A helical minibinder against ATP synthase subunit delta

This site on ATP synthase subunit delta, from unclassified Oscillospiraceae, poses a problem of mixed chemistry. Aromatic and aliphatic side chains lie among arginines and acidic residues, next to a nonpolar, proline-containing loop. A binder has to cover the greasy surface without leaving nearby charges cut off from both water and a partner. All structures and binding outcomes described here come from calculation, with no experimental measurement.

Target sequence: MNETGREYATAIFEIALEEDIRNEIYDSLALVKRVFRRERVYIDFLMSPAIPSSDRIEALEQSFSGQINDHVLGLLTVMTLKGHIRYIFDCIEAFRVLYRESTAKSDAYVTSAVELTDDEKAKLKAALTKRSGHKVYMRYKIDPSLMGGLIVEMDNYRYDGSLKHKLKEIKEVMEQ

Starting binder sequence: NVEKLTPKQKEENKAMKAKLEERKAVTERDMAETRRKIAAVGGGGAEYDELRFELQALQINHFFFIFEIGVLSRLLEANA

Computed backbone of the complex, before any changes:
């Protein structure tokens, strides 16, 4: 993967995080990729010293304005002005990798002694989302043998706040 | 003034314009075909969404061709 393309991807990814628009930037880059992959002659046009820079930039604006996020249009503009537009596919791929890592989905398996209320489910989802930094898909299971509390399992995180577990821990300490 | 072209640059711009015109014609046909597929599928669903995305990309391609052909025509006329 080209290092210059990675640098551009990192820069626009930081903007995407700061403004909380990762999905919008991702969708805009997908459209740019589809447009340029189909017609490599656009890269030839944007790289040509025989075409004034103002015409090259205007081609980007006239074609993409209103169709992609303004930061992505700015990215294409800067890359064109710097003679780096040939790395656009490397940039898009590097962004896609960063995007996938930052939006990794987690399944959270929640076992409780009784069914949680909708409010309890919403609060739990919010807490797990904050902890993980990812979108969390909740899966609920009822197991009365817990006697109370709940067990949460998500990726590398496990919390056992069940009454059954607390009683087991006390028993183990007492038998030492 | 960046509108001045060497003889080599003039030939390169002519070749690029010809290529763009060829690709524009193909794109217009692909747009028509994509519109027919959208009509046949009807509204909604994953296939519909994919065809709408394809049509959007083709429409942008078409704008690029129109604009870029215009630029190359202007530059070639100025250097005739």
């Amino acid at each position: 993967m080209n290092e210059t393309g990675r640098e551009y991807a990192t820069a626009i990814f930081e903007i995407a995080l700061e403004e909380d628009i990762r999905n919008e930037i991702y969708d805009s880059l997908a459209l740019v990729k589809r447009v340029f992959r189909r017609e490599r002659v656009y890269i030839d046009f944007l790289m040509s010293p025989a075409i004034p820079s103002s015409d090259r930039i205007e081609a980007l604006e006239q074609s993409f304005s209103g169709q992609i996020n303004d930061h992505v249009l700015g990215l294409l503009t800067v890359m064109t002005l710097k003679g780096h537009i040939r790395y656009i596919f490397d940039c898009i791929e590097a962004f896609r990798v960063l995007y996938r890592e930052s939006t990794a989905k987690s399944d959270a398996y929640v076992t409780s002694a009784v069914e949680l209320t909708d409010d309890e489910k919403a609060k739990l989802k919010a807490a797990l989302t904050k902890r993980s930094g990812h979108k969390v898909y909740m899966r609920y299971k009822i197991d009365p043998s817990l006697m109370g509390g709940l067990i949460v399992e998500m990726d590398n995180y496990r919390y056992d706040g069940s009454l059954k577990h607390k009683l087991k821990e006390i028993k183990e300490v007492m038998e030492q | 003034n960046v509108e001045k072209l060497t003889p080599k640059q003039k030939e390169e711009n002519k070749a690029m314009k010809a290529k763009l015109e060829e690709r524009k014609a193909v794109t217009e046909r692909d747009m028509a075909e994509t519109r027919r597929k959208i009509a046949a599928v009807g509204g909604g669903g994953a296939e519909y969404d994919e065809l709408r995305f394809e049509l959007q990309a083709l429409q942008i391609n078409h704008f690029f061709f129109i604009f870029e052909i215009g630029v190359l025509s202007r530059l070639l006329e100025a250097n005739a």

The 80-residue binder meets the target with two helices and an N-terminal loop. Each step is made on, and compared with, the parent sequence, meaning the best design up to that point.

1. Val71→Arg, in the binder's second helix, comes out far behind in the prediction. Valine rests against target Phe45 and Asp55, whereas the arginine variant cannot be placed reliably on the target. Although arginine could in principle pair with Asp55, its long, charged side chain probably fits poorly beside the aromatic ring. Valine stays.

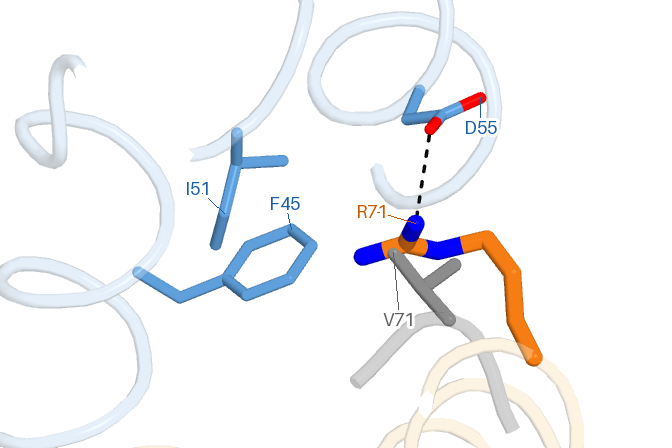
Val71→Arg near target Phe45, Ile51 and Asp55, with the old side chain gray, the new one orange and target residues blue, as in every close-up. Each close-up shows one of several predicted models, with close polar atoms joined by dashes; a bond that most other predictions lack is treated as absent in the text.

2. Thr27→Val, in the first helix, leaves predicted binding about the same and is not kept. Threonine lies against target Arg38 and hydrogen-bonds to it, while valine, similar in shape but lacking the hydroxyl, only grazes Arg38 and Glu39. The hydrogen bond appears to contribute little.

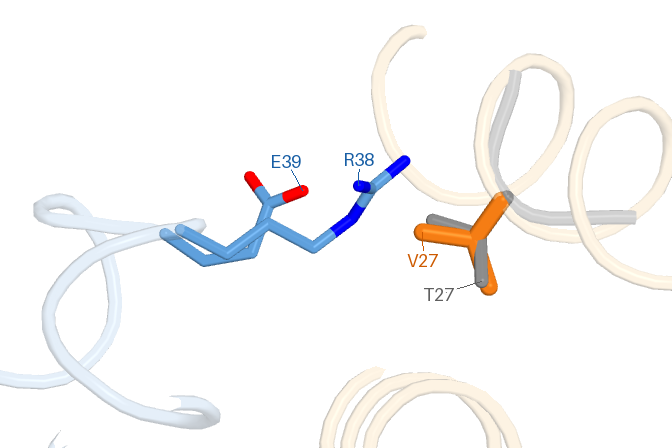
Thr27→Val beside target Arg38 and Glu39.

3. Phe67→Ile, in the second helix, is about level by the score. The ring covers target Glu58, Ala59 and Gln62. Isoleucine keeps the latter two, and binder Glu68 gains contact with target Tyr42. A smaller hydrophobic group seems sufficient, but the parent sequence retains phenylalanine.

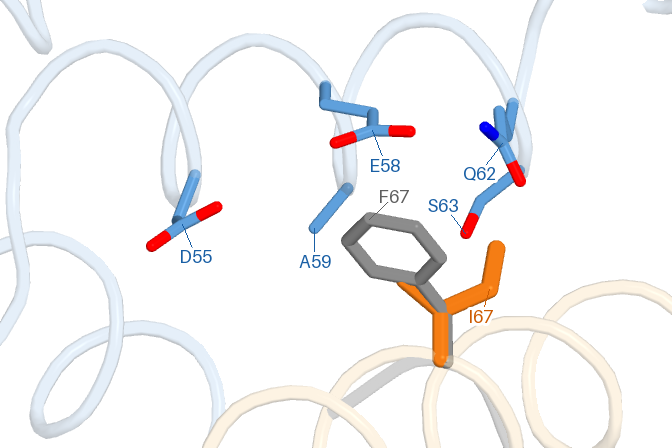
Phe67→Ile with target Glu58, Ala59, Gln62 and their neighbors.

4. Phe64→Tyr, also in the second helix, is predicted to bind more weakly and is dropped. Binder Phe64 sits in a pocket formed by target Phe36, Tyr42, Ala59, Leu60, Ser63 and Phe64. With tyrosine, the binder docks differently and the ring meets target Val78 instead. A plausible cause is the cost of burying a hydroxyl in a largely nonpolar pocket.

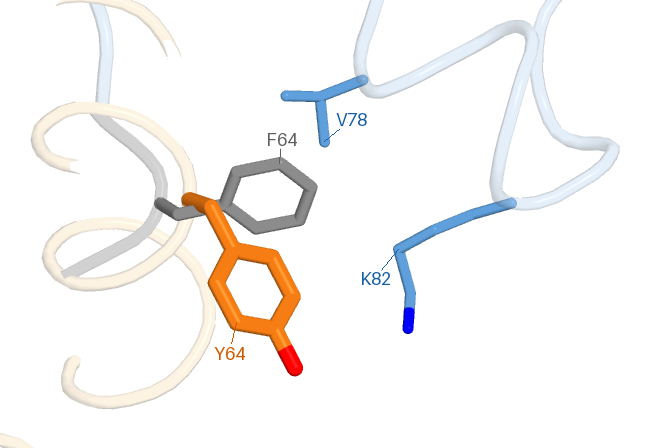
Phe64→Tyr near target Val78 and Lys82, with the old binder overlaid on the variant's pose.

5. Val2→Leu, in the N-terminal loop, makes no appreciable difference to expected affinity. Valine sits against target Pro52, which leucine merely brushes despite its extra length. This contact looks peripheral, and valine remains.

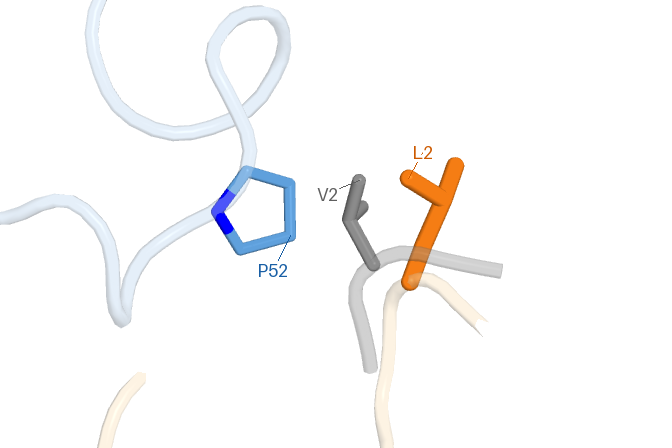
Val2→Leu next to target Pro52.

6. Arg23→Tyr + Ala57→Val, one change in each helix, is much less likely to bind, by the model. Arg23 forms a salt bridge with target Glu39, though it lies near the like charge of Arg38; tyrosine touches Glu39 and Val41 but cannot form the bridge. Binder Ala57 rests on target Arg34, and valine also reaches Val35. Meanwhile, binder Thr27, Asn61 and Phe65 lose their packing against target Arg38, Val35 and Tyr42, respectively. The lost charge pair, crowding by the branched valine, or both could be responsible. Neither change is kept.

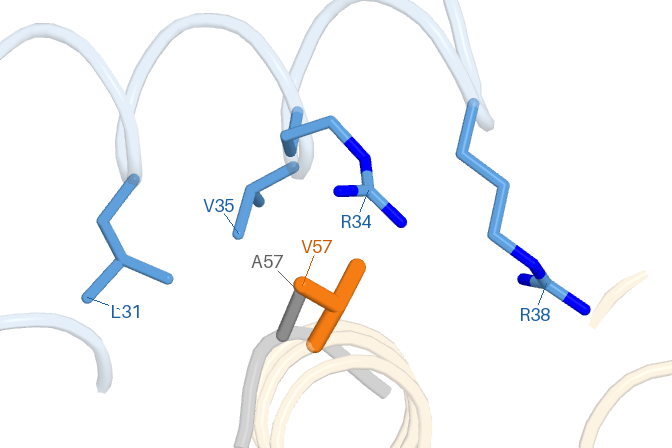
Ala57→Val among target Leu31, Arg34, Val35 and Arg38.

7. Ala57→Gln + Arg74→Thr, both in the second helix, is far inferior by the score and is set aside. In the parent sequence, alanine fits against target Arg34 and arginine pairs with target Asp55. The variant yields no dependable binding arrangement, so its contacts are unknown. Glutamine may be too bulky, or the salt bridge may be missed, but the effects cannot be separated.

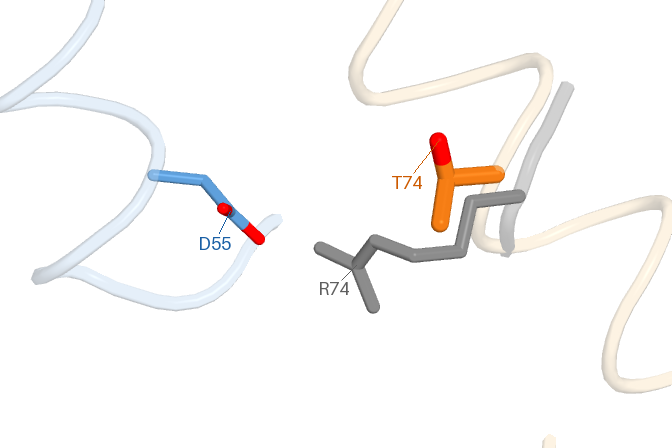
Arg74→Thr near target Asp55, with the variant overlaid on the earlier design's pose.

8. Glu3→Met, in the N-terminal loop, is expected to enhance affinity. Glutamate has no lasting contact with the target, whereas methionine lies across target Ala50, Ile51 and Pro52. A flexible hydrophobic side chain probably suits this nonpolar loop better than a carboxylate that prefers water. Met3 enters the parent sequence.

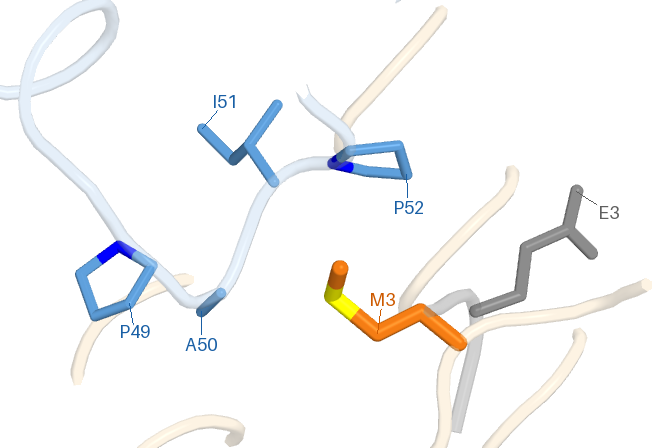
Glu3→Met beside target Pro49, Ala50, Ile51 and Pro52.

9. Glu68→Phe, in the second helix, roughly ties in the prediction and is not adopted. Glutamate contacts target Phe45; the ring adds Tyr42 and Ala59, and binder Leu72 now reaches Phe45 too. However, binder Asn13 loses its hydrogen bond to the backbone of target Ala50, and binder Met16 leaves target Asp44. Gains on one helix may be offset by losses on the other.

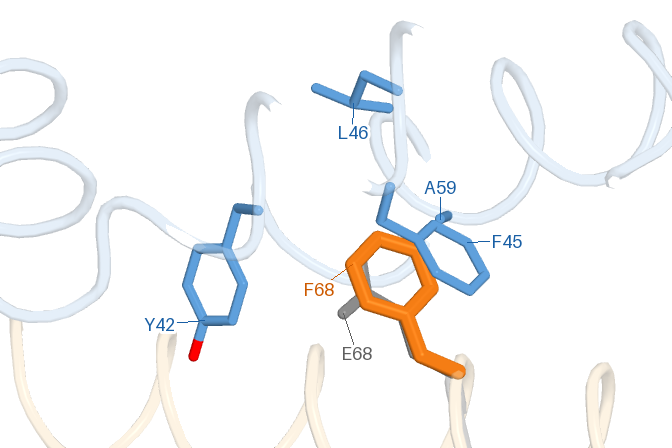
Glu68→Phe with target Tyr42, Phe45, Leu46 and Ala59.

10. Phe64→Trp comes out behind in the prediction. Tryptophan keeps the pocket's packing partners and adds target Leu46, while binder Phe63 gains target Gln62, but the backbone hydrogen bond from position 64 to target Ser63 disappears. Taken with the tyrosine result, this suggests a pocket matched to a plain phenyl ring, where extra bulk or polarity has a cost. Phenylalanine stays.

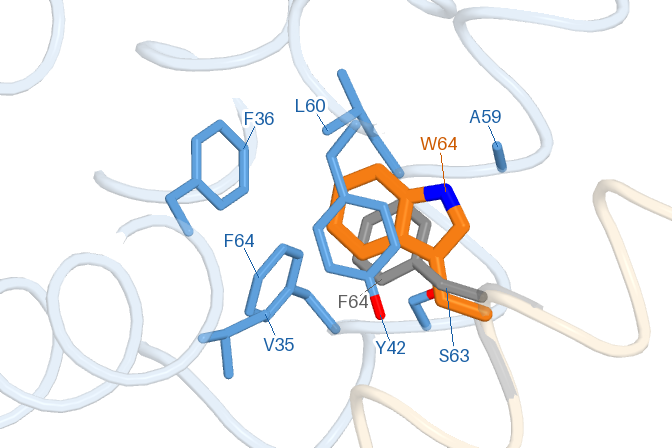
Binder Phe64→Trp among target Val35, Phe36, Tyr42, Ala59, Leu60, Ser63 and Phe64.

11. Arg23→Phe + Ile60→Lys is expected to reduce affinity sharply and is discarded. Arg23 pairs with target Glu39, and Ile60, in the second helix, nestles among target Leu31, Val35, Ser63, Phe64 and Gln67. The variant docks elsewhere, with Phe23 on target Ile170 and Lys60 on target Tyr157, near the like charge of Arg131. Placing a charge in a hydrophobic patch is a likely cause, although losing the salt bridge may contribute.

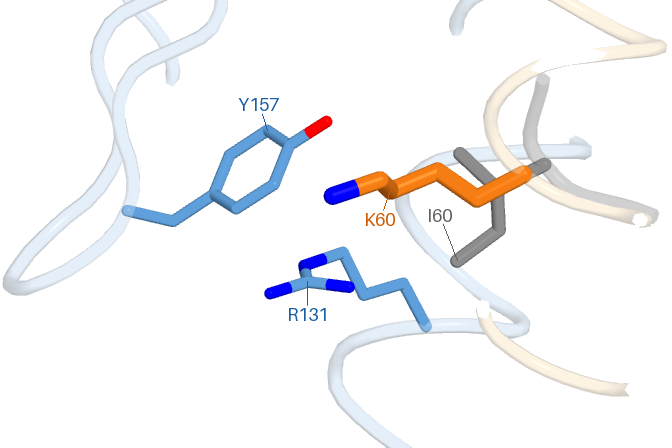
Ile60→Lys near target Arg131 and Tyr157, with the old binder overlaid on the variant's pose.

12. Glu54→Thr + Phe63→Ala, both in the second helix, is predicted to bind more tightly. Position 54 trades a salt bridge with target Arg34 for a hydrogen bond, while position 63 only skims target Ser63 before and after. These contacts do not explain the gain, and neither change can be credited alone. Both join the parent sequence.

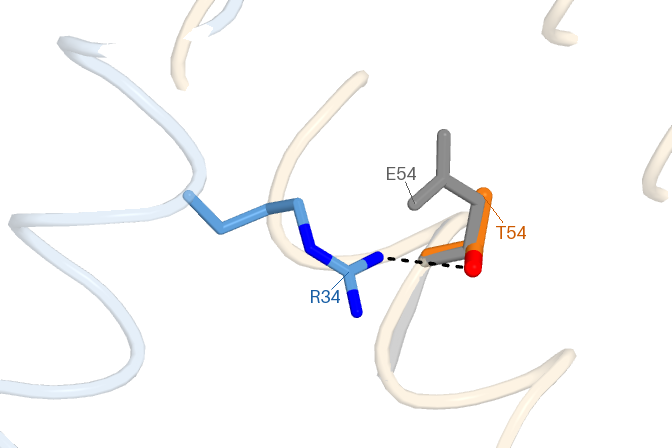
Glu54→Thr beside target Arg34.

13. Glu50→Asp + Gln56→Leu, on the same helix, falls far behind in the prediction and is not kept. Glu50 forms a salt bridge with target Arg34 that the shorter aspartate does not maintain. Leucine preserves Gln56's contact with target Leu31 but cannot make its hydrogen bond to target Gln67. Binder Thr27 also loses its packing against target Arg38. Either missing polar link could account for the decline.

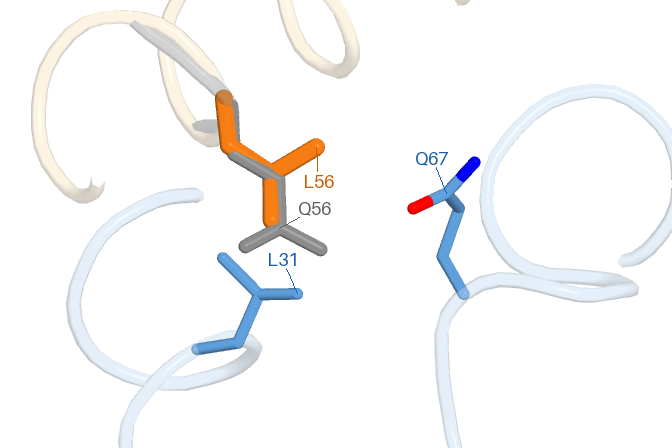
Gln56→Leu with target Leu31 and Gln67.

14. Val26→Ile, in the first helix, is about as likely to bind as the parent sequence, by the model. Both side chains make only glancing contact with target Arg38, so the added carbon apparently finds nothing useful to cover. Valine is retained.

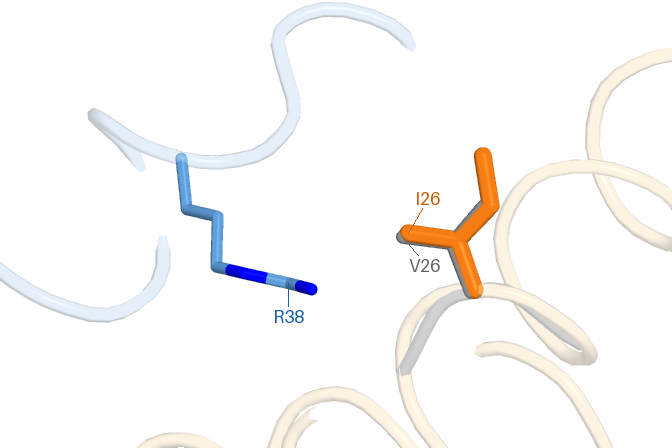
Val26→Ile near target Arg38.

15. Leu75→Phe, near the end of the second helix, is predicted to bind much more weakly. Both residues contact target Ile51 and Pro52, but with the ring present, binder Met3 loses Ile51, Leu5 loses Ala50, and Asn13 loses its hydrogen bond to the Ala50 backbone. The larger group seems to disturb the binder's wider hold on this target loop. Leucine stays.

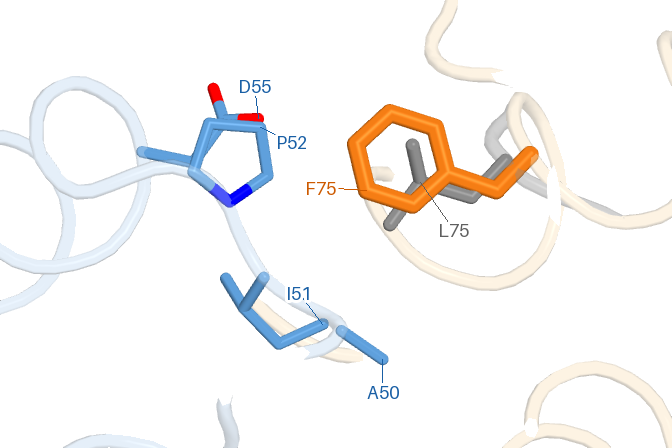
Leu75→Phe beside target Ala50, Ile51, Pro52 and Asp55.

16. Glu68→Ala is superior by the score and is carried forward. Alanine still touches target Phe45. Binder Asn61 and Ala63 settle against target Glu39 and Ser63, respectively, while binder Thr27 releases target Arg38. Removing charge is unlikely to be the whole explanation, since phenylalanine also removes it without benefit. A side chain that is both neutral and small may let the helix seat better.

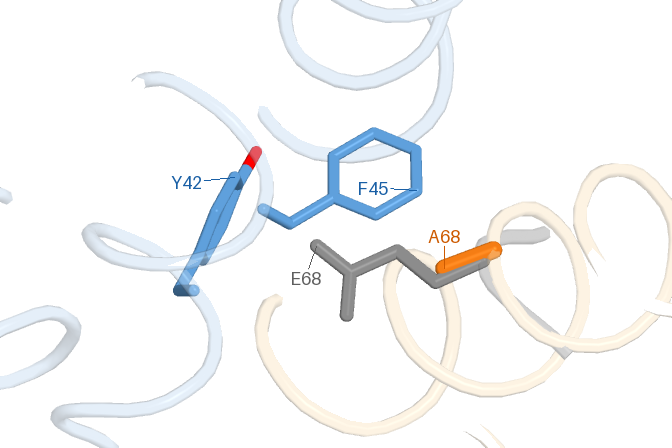
Glu68→Ala with target Tyr42 and Phe45.

The best design overall carries Glu3→Met + Glu54→Thr + Phe63→Ala + Glu68→Ala. It comes out far ahead of the start in the prediction, and its interface is modelled with confidence.

Final binder sequence: NVMKLTPKQKEENKAMKAKLEERKAVTERDMAETRRKIAAVGGGGAEYDELRFTLQALQINHAFFIFAIGVLSRLLEANA

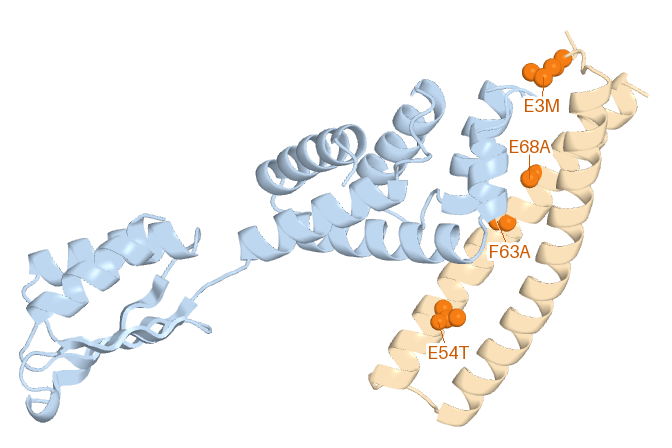
The whole final complex, with the target pale blue, the binder pale orange and side chains that differ from the start as orange spheres.

For this target, the predictions favor a closely fitted hydrophobic face on the binder's second helix: isoleucine at 60, phenylalanine at 64, and compact alanine at 68 and valine at 71 against target Phe45. The target loop from Ala50 to Pro52 is best served by flexible, nonaromatic groups, binder Met3 and Leu75, alongside the hydrogen bond from Asn13. Binder positions 2, 26, 27 and 67 tolerate the aliphatic replacements tried.

Around that core, the favored design keeps polar partners: binder Arg23 for target Glu39, Glu50 and Thr54 for target Arg34, and Gln56 for target Gln67. These preferences, like those for alanine at 57 and 63, rest on paired changes and are less certain. The predictions argue against arginine at 71, tyrosine or tryptophan at 64, phenylalanine at 75 and probably a charge at 60. They favor side chains that fit the available space without displacing the binder's other contacts.